Interviewer: What surface of the target does this binder cover?

Designer: A patch made mostly of loops, with a little helix and strand, on a secreted protein from Streptomyces. The 70-residue minibinder lays its second and third helices across it. All structures and outcomes here are computed predictions, untested by experiment.

Interviewer: The target sequence is: MTRATPGRRARTVAGAFLLAATAALSTASVAVGAPDQRTCHIREGVTHQDTLGNAFTKDLYCENSPGKLYARASFVAPVTGMLNSTTSWFVCWTMGEPHPGGNNVWYYTQGEETVQMPSINAWGTIPANHLWTDQDPYPGLPRCPWW

The starting binder, our first reference, is: QEELLEEFKEEMEDLYERGVAQGAKDFDVSLFFDAYQKYLKKVKDPEIKKKVFDVFLDTLHAFEEAAAAQ

Predicted starting complex, target first:
């Protein structure tokens, strides 16, 4: 029984506990560090022009669910286009039909494909419950020029 | 402001009638948009702006439906 040096192995085994500490730091970093990239924001100086001849000098850049775009802010209006993107820009807001999100706010944008009224080129409104906004109407976004 | 709305309605009705008579595929639909833009700039009353927008959309929709039925 001449193996009386477990003490030096105890120092090397203590190194294994450092790996557990690094794992804890990784989880703390994830909890604190990342900004919420889903936050909607206004982009000043970003320009758009719709088919109707309206010019816009800013937009709301925002995460959204895909959906139909309506010629006016109503579920019975013609569907002008489809918004297929899940991060999109919106140039103005208007009031319209109440929707499942619990308000009357609709946002205006251009879709990726035409449906009805092809000469409008997929410009239409979508109910606010498709946008990941924390307030509707979104502060700083102008009201649409037709209302 | 109401007089502007009536003028716009008359202009849109004239465009529709002329377009149907000419043949919808040969008619320049940009004329509907030009008329809309002209009156949107003149009208200041939000309620009348909304009516101008509705008349434009209804007329354009009806025209494109008529064109599709050719």
């Amino acid at each position: 029984m001449t193996r009386a040096t477990p003490g030096r192995r105890a120092r090397t085994v203590a190194g294994a506990f450092l790996l557990a500490a690094t794992a804890a730091l990784s989880t703390a970093s994830v909890a604190v560090g990342a900004p919420d990239q889903r936050t909607c924001h206004i982009r000043e100086g970003v320009t758009h022009q719709d088919t109707l001849g309206n010019a816009f000098t800013k937009d709301l850049y925002c995460e959204n669910s895909p959906g139909k775009l309506y010629a006016r802010a109503s579920f019975v209006a013609p569907v002008t286009g489809m918004l297929n993107s899940t991060t999109s820009w919106f140039v103005c807001w208007t009031m319209g039909e109440p929707h499942p999100g619990g308000n009357n706010v609709w946002y205006y944008t251009q879709g990726e494909e035409t449906v009805q009224m092809p000469s409008i080129n997929a410009w239409g409104t979508i109910p606010a419950n498709h946008l990941w906004t924390d307030q509707d109407p979104y502060p700083g976004l102008p009201r649409c020029p037709w209302w | 402001q109401e007089e502007l709305l009536e003028e716009f309605k008359e202009e849109m009705e004239d465009l529709y009638e002329r377009g149907v008579a000419q043949g919808a595929k040969d008619f320049d639909v940009s004329l509907f948009f030009d008329a809309y833009q002209k009156y949107l700039k003149k009208v200041k009353d939000p309620e009348i702006k909304k009516k101008v927008f509705d008349v434009f959309l209804d007329t354009l929709h009806a025209f494109e439906e008529a064109a599709a039925a050719q």

In helix 3, binder Lys50 rests against target Trp147. How would you classify serine in place of Lys50: enhancing, neutral or detrimental?

Designer: Enhancing for predicted affinity, so this mutant becomes the reference. Serine only grazes target Trp146, so its contacts hardly explain the gain. Perhaps a small side chain fits more easily beside the two tryptophans.

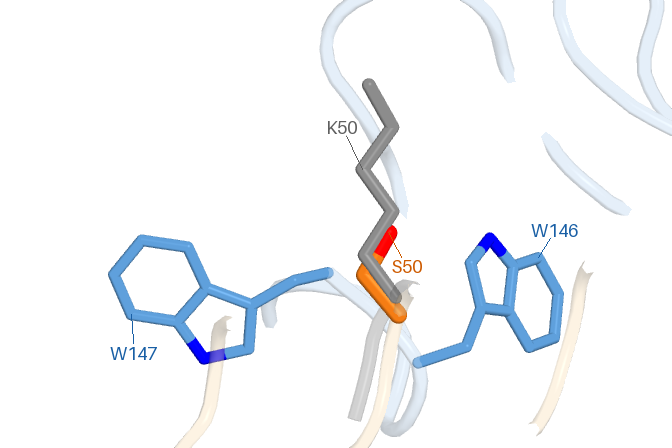
Serine (orange) in place of Lys50 (gray), with target Trp146 and Trp147 in blue. These views use one predicted model apiece and draw its polar contacts as dashes; the text goes by what most predictions agree on, which may be fewer bonds.

Interviewer: Leu60, on the same helix, contacts target Met117 and Ile120. Is the mutant with glutamate in place of Leu60 a better binder?

Designer: No, it is predicted to be poorer. Glutamate just brushes target Met117 and Ser119. Although binder Leu40 picks up target Pro145, a charge probably suits this greasy patch badly.

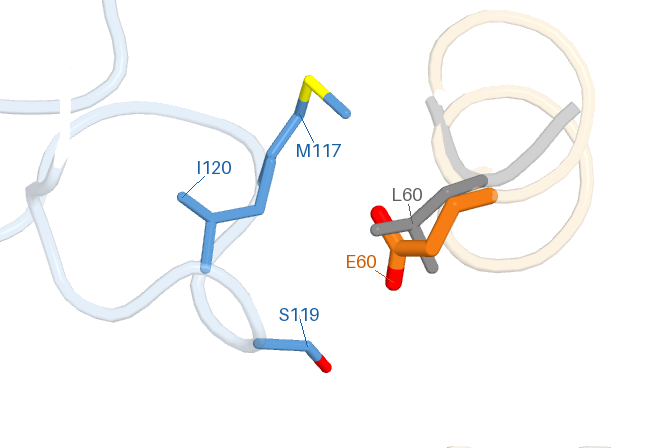
Glutamate in place of Leu60, with target Met117, Ser119 and Ile120.

Interviewer: Leu57, also in helix 3, lies against the target's loop residues Ala71 and Arg72. Would tryptophan in place of Leu57 be an upgrade?

Designer: No, a large downgrade in modelled binding. Tryptophan keeps both partners and reaches target Thr80, Met117 and Ile120, but contacts shift elsewhere, with binder Glu64 losing target Pro118. The bulky ring may disturb how the helix sits.

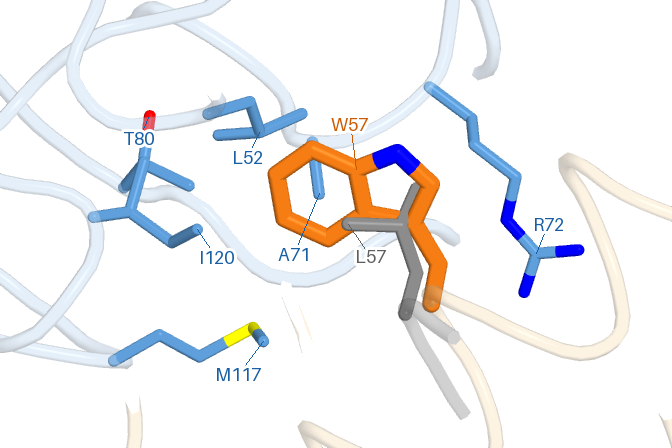
Tryptophan in place of Leu57, with target Ala71, Arg72, Thr80, Met117 and Ile120.

Interviewer: A turn earlier, binder Phe53 spans target Leu52 and Trp146. Does isoleucine in place of Phe53 sacrifice binding strength?

Designer: Yes, predicted strength falls. Isoleucine touches target Trp146 and Trp147 but lets go of Leu52. Its shorter shape seems a poor substitute for the ring between these loops.

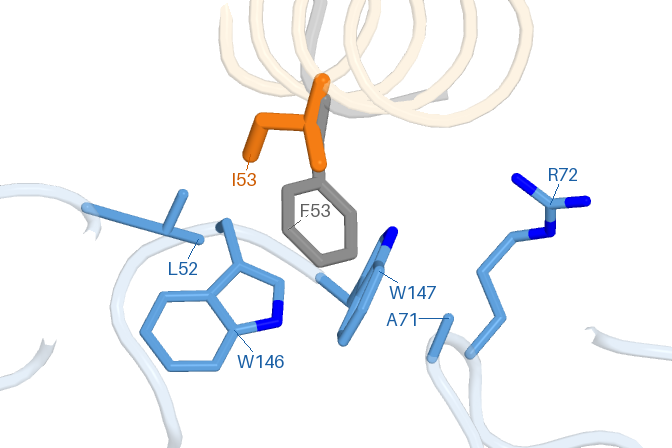
Isoleucine in place of Phe53, with target Leu52, Trp146 and Trp147.

Interviewer: Between those same partners, how would you classify methionine in place of Phe53?

Designer: Detrimental to computed affinity. Methionine keeps both target Leu52 and Trp146, so its partners alone don't explain the drop. Binder Pro46 loses target Trp147, and a flexible chain may fill the space less snugly.

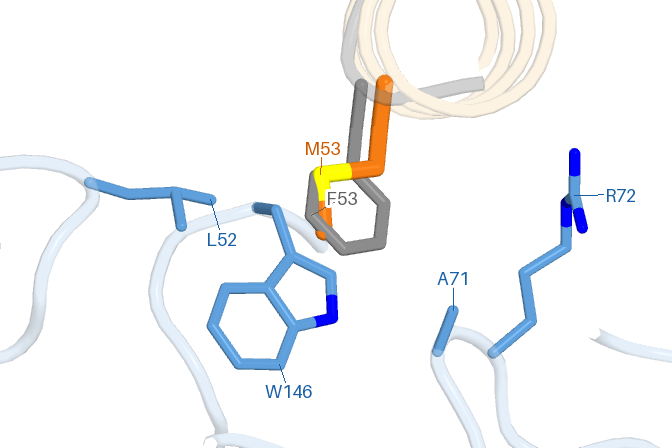
Methionine in place of Phe53, with target Leu52 and Trp146.

Interviewer: Back at the leucine facing target Ala71 and Arg72, does tyrosine in place of Leu57 make a better binder?

Designer: No, a far poorer one in the predictions. Tyrosine touches target Leu52, Ala71, Met117 and Ile120 but gives up Arg72. As with tryptophan, the ring is probably too large, however many neighbours it reaches.

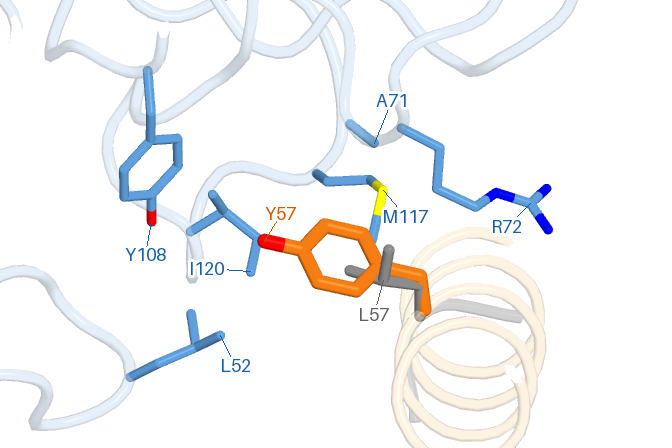
Tyrosine in place of Leu57, with target Leu52, Ala71, Arg72, Met117 and Ile120.

Interviewer: Suppose we put proline in place of Leu60, the leucine against target Met117 and Ile120. Is that an upgrade?

Designer: No, a steep predicted downgrade. The mutant has no reliable bound arrangement, so I can't describe its contacts. Proline lacks the backbone hydrogen that a helix uses for bonding, and likely disrupts helix 3.

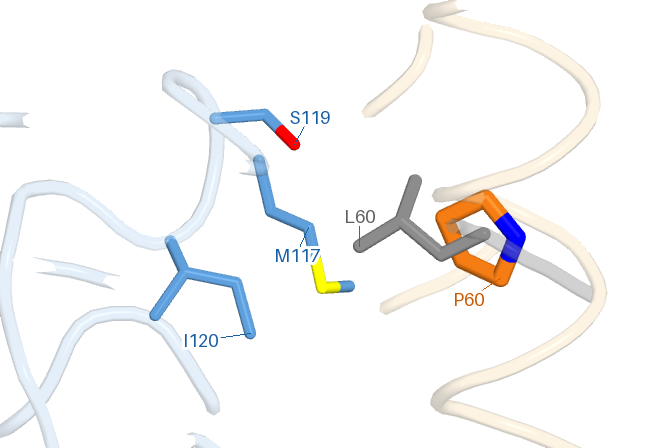
Proline in place of Leu60, with target Met117, Ser119 and Ile120.

Interviewer: In helix 2, binder Asp34 makes no lasting contact with the target. Does glutamate in place of Asp34 cost any strength?

Designer: No, expected strength is about the same, and the reference keeps aspartate. Glutamate doesn't engage the target consistently either, so lengthening the acid presumably matters little.

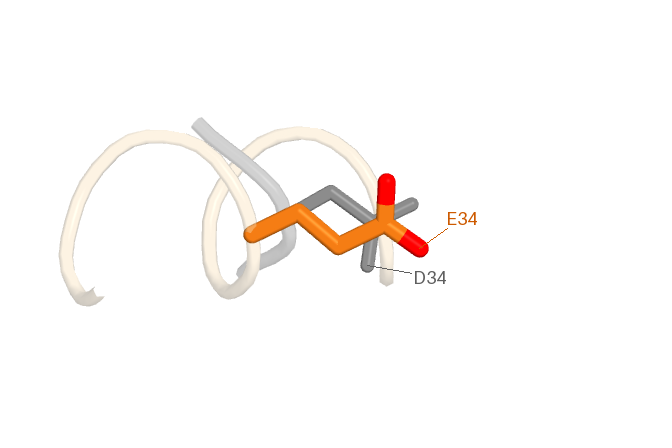
Glutamate in place of Asp34, with no target residue near enough to draw.

Interviewer: Nearby, binder Gln37 nestles against target Leu52 and Gly53 and hydrogen-bonds to that leucine's backbone. How does valine in place of Gln37 rate?

Designer: Strongly detrimental to predicted affinity. The hydrogen bond disappears, and valine only skims those two residues. It has no polar side-chain group to offer the backbone and is probably too short to pack well.

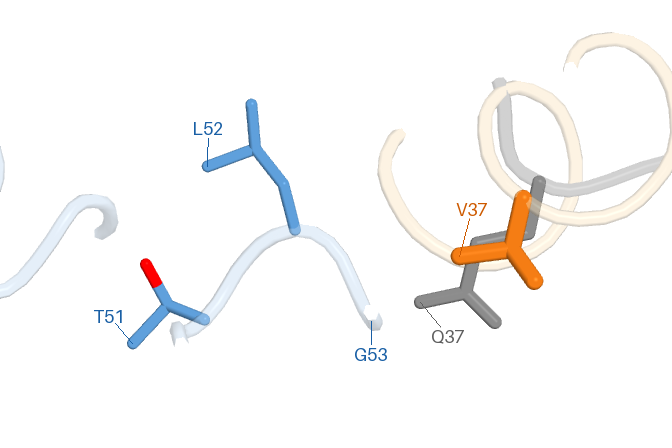
Valine in place of Gln37, with target Thr51, Leu52 and Gly53.

Interviewer: The reference still has leucine against target Ala71 and Arg72. Is the mutant with isoleucine in place of Leu57 the better binder?

Designer: Yes, it is predicted to be, and it becomes the reference, retaining Ser50. Isoleucine keeps both partners and adds target Met117. Elsewhere, binder Leu40 gains target Pro145, while binder Phe33 loses target Leu52 and Ile120. Different branching may improve the fit without adding bulk.

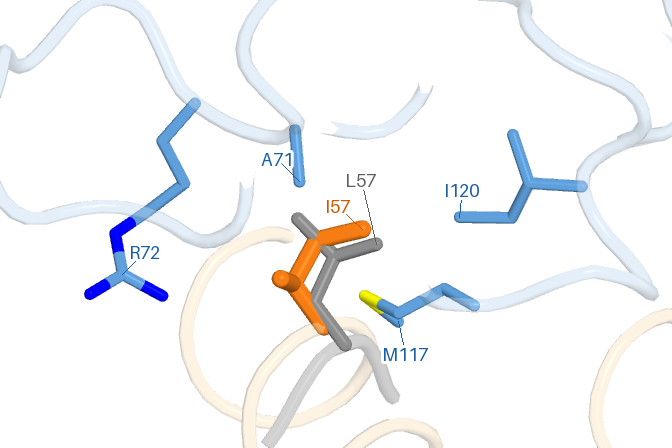
Isoleucine in place of Leu57, with target Ala71, Arg72, Met117 and Ile120.

Interviewer: Binder Phe53 now leans on target Arg72 and Trp146. Would leucine in place of Phe53 upgrade binding?

Designer: No, the prediction is more of a wash, so phenylalanine stays. Leucine holds only target Trp146, but binder Leu40 also reaches that tryptophan and binder Ile57 gains target Pro78, which may compensate. The reference has changed since the isoleucine and methionine mutants here, so the three aren't directly comparable.

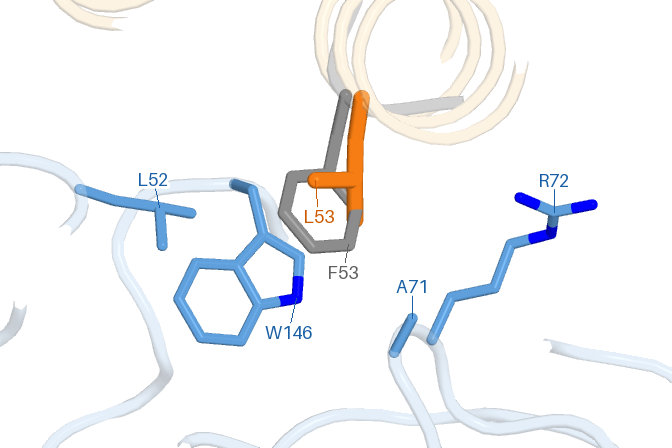
Leucine in place of Phe53, with target Leu52, Arg72 and Trp146.

Interviewer: Binder Gln37 currently touches target Gly53 and hydrogen-bonds to target Asn54 and the Leu52 backbone. Does phenylalanine in place of Gln37 sacrifice strength?

Designer: Yes, a great deal of computed strength. The ring lies against target Gly53 and Asn54 but makes neither hydrogen bond. Together with valine, this suggests that nonpolar contact cannot replace the bond to the backbone.

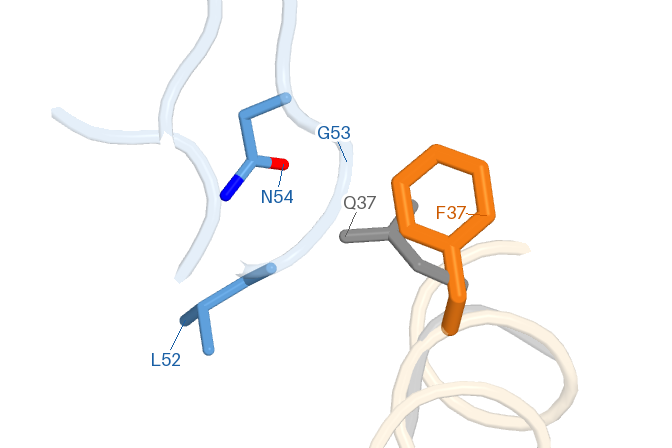
Phenylalanine in place of Gln37, with target Leu52, Gly53 and Asn54.

Interviewer: Further along helix 2, binder Leu40 touches target Pro145. Is methionine in place of Leu40 enhancing, neutral or detrimental?

Designer: Enhancing, as modelled, and it joins Ser50 and Ile57 in the reference. Methionine settles against target Trp146. Binder Phe33 regains target Leu52 and Ile120, and binder Val29 meets target Ser119, though binder Gln37 loses its bond to target Asn54. The longer, flexible chain may let helix 2 seat better.

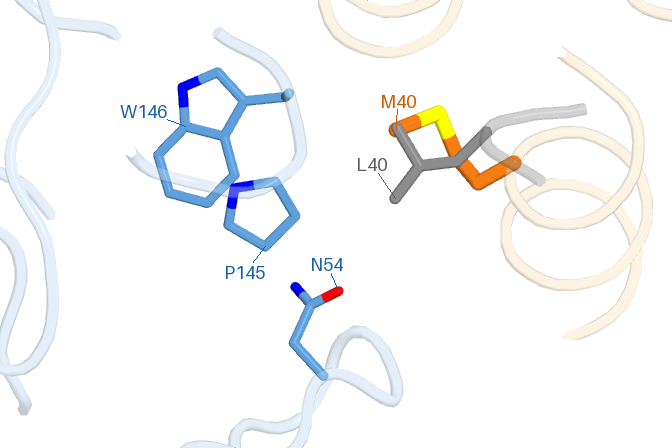
Methionine in place of Leu40, with target Asn54, Pro145 and Trp146.

Interviewer: Binder Ile57 contacts target Ala71, Arg72 and Met117. Does arginine in place of Ile57 give a better binder?

Designer: No, predicted binding is much poorer. Arginine keeps target Ala71 and Arg72 but loses Met117. It is probably too long for the site, and its positive charge may repel the target's arginine.

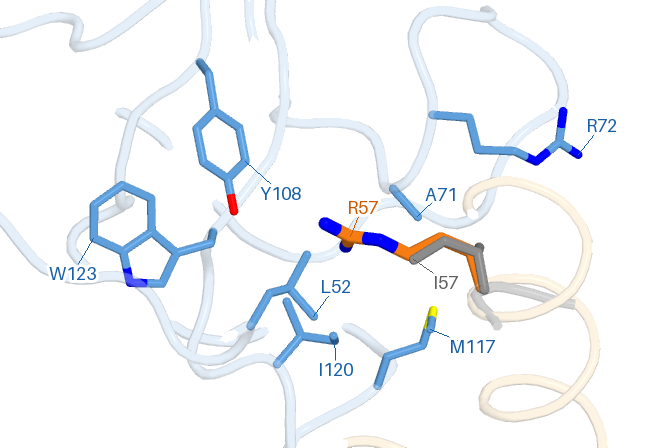
Arginine in place of Ile57, with target Ala71, Arg72 and Met117.

Interviewer: In helix 3, binder His61 sits against target Pro78 and Met117. Would phenylalanine in place of His61 be an upgrade?

Designer: No, modelled binding is about level, and histidine stays. Phenylalanine touches the same pair, suggesting that either flat ring serves.

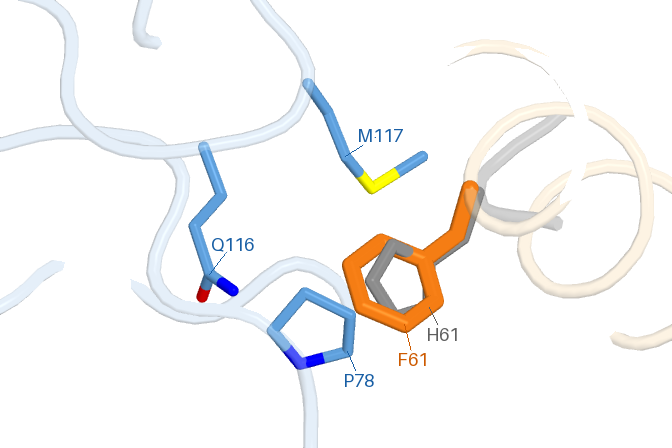
Phenylalanine in place of His61, with target Pro78, Gln116 and Met117.

Interviewer: From helix 2, binder Phe33 covers target Thr51, Leu52, Ser119 and Ile120. Does methionine in place of Phe33 give up strength?

Designer: No, predicted strength is roughly preserved, and the reference is unchanged. Methionine keeps only target Leu52 and Ser119, and binder Phe53 loses that leucine. Binder Gln37 regains its hydrogen bond to target Asn54, possibly offsetting the thinner packing.

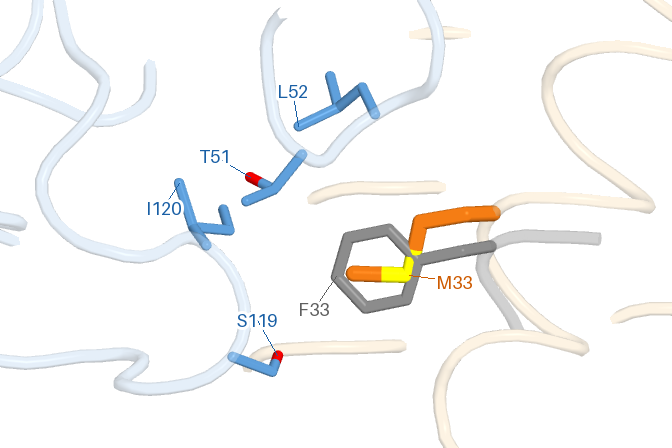
Methionine in place of Phe33, with target Thr51, Leu52, Ser119 and Ile120.

Interviewer: Which design comes out best overall?

Designer: The one with serine in place of Lys50, isoleucine in place of Leu57 and methionine in place of Leu40. It is predicted to bind far better than the start, with a confidently modelled interface.

Its sequence is: QEELLEEFKEEMEDLYERGVAQGAKDFDVSLFFDAYQKYMKKVKDPEIKSKVFDVFIDTLHAFEEAAAAQ

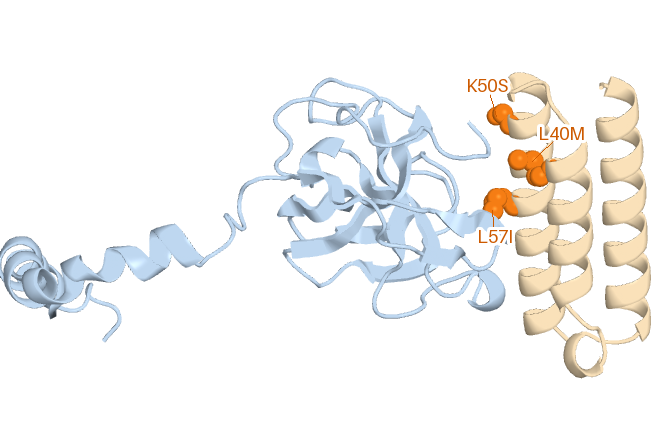
The final complex, with the target pale blue, the binder pale orange, and binder Met40, Ser50 and Ile57 side chains as orange spheres.

Interviewer: So what does this target want from a binder?

Designer: The predictions favor well-fitted nonpolar side chains against target Leu52, Met117, Ile120 and Trp146. On the binder, that means isoleucine at 57, leucine at 60, methionine at 40, and phenylalanine or leucine at 53. Position 33 accepts phenylalanine or methionine, and 61 histidine or phenylalanine.

They also favor glutamine at binder position 37, bonding to the target's backbone, and serine over lysine at 50, where the final design makes a backbone-to-backbone hydrogen bond with target Trp146. Binder Asp58 forms a salt bridge with target Arg72, binder Glu64 hydrogen-bonds to target Ser119, and binder Tyr36 and Phe56 flank target Leu52, though no mutant tests these.

On the binder, the predictions argue against large rings or arginine at 57, glutamate or proline at 60, isoleucine or methionine at 53, and nonpolar replacements at 37. Fit appears to matter more than how many residues a side chain touches.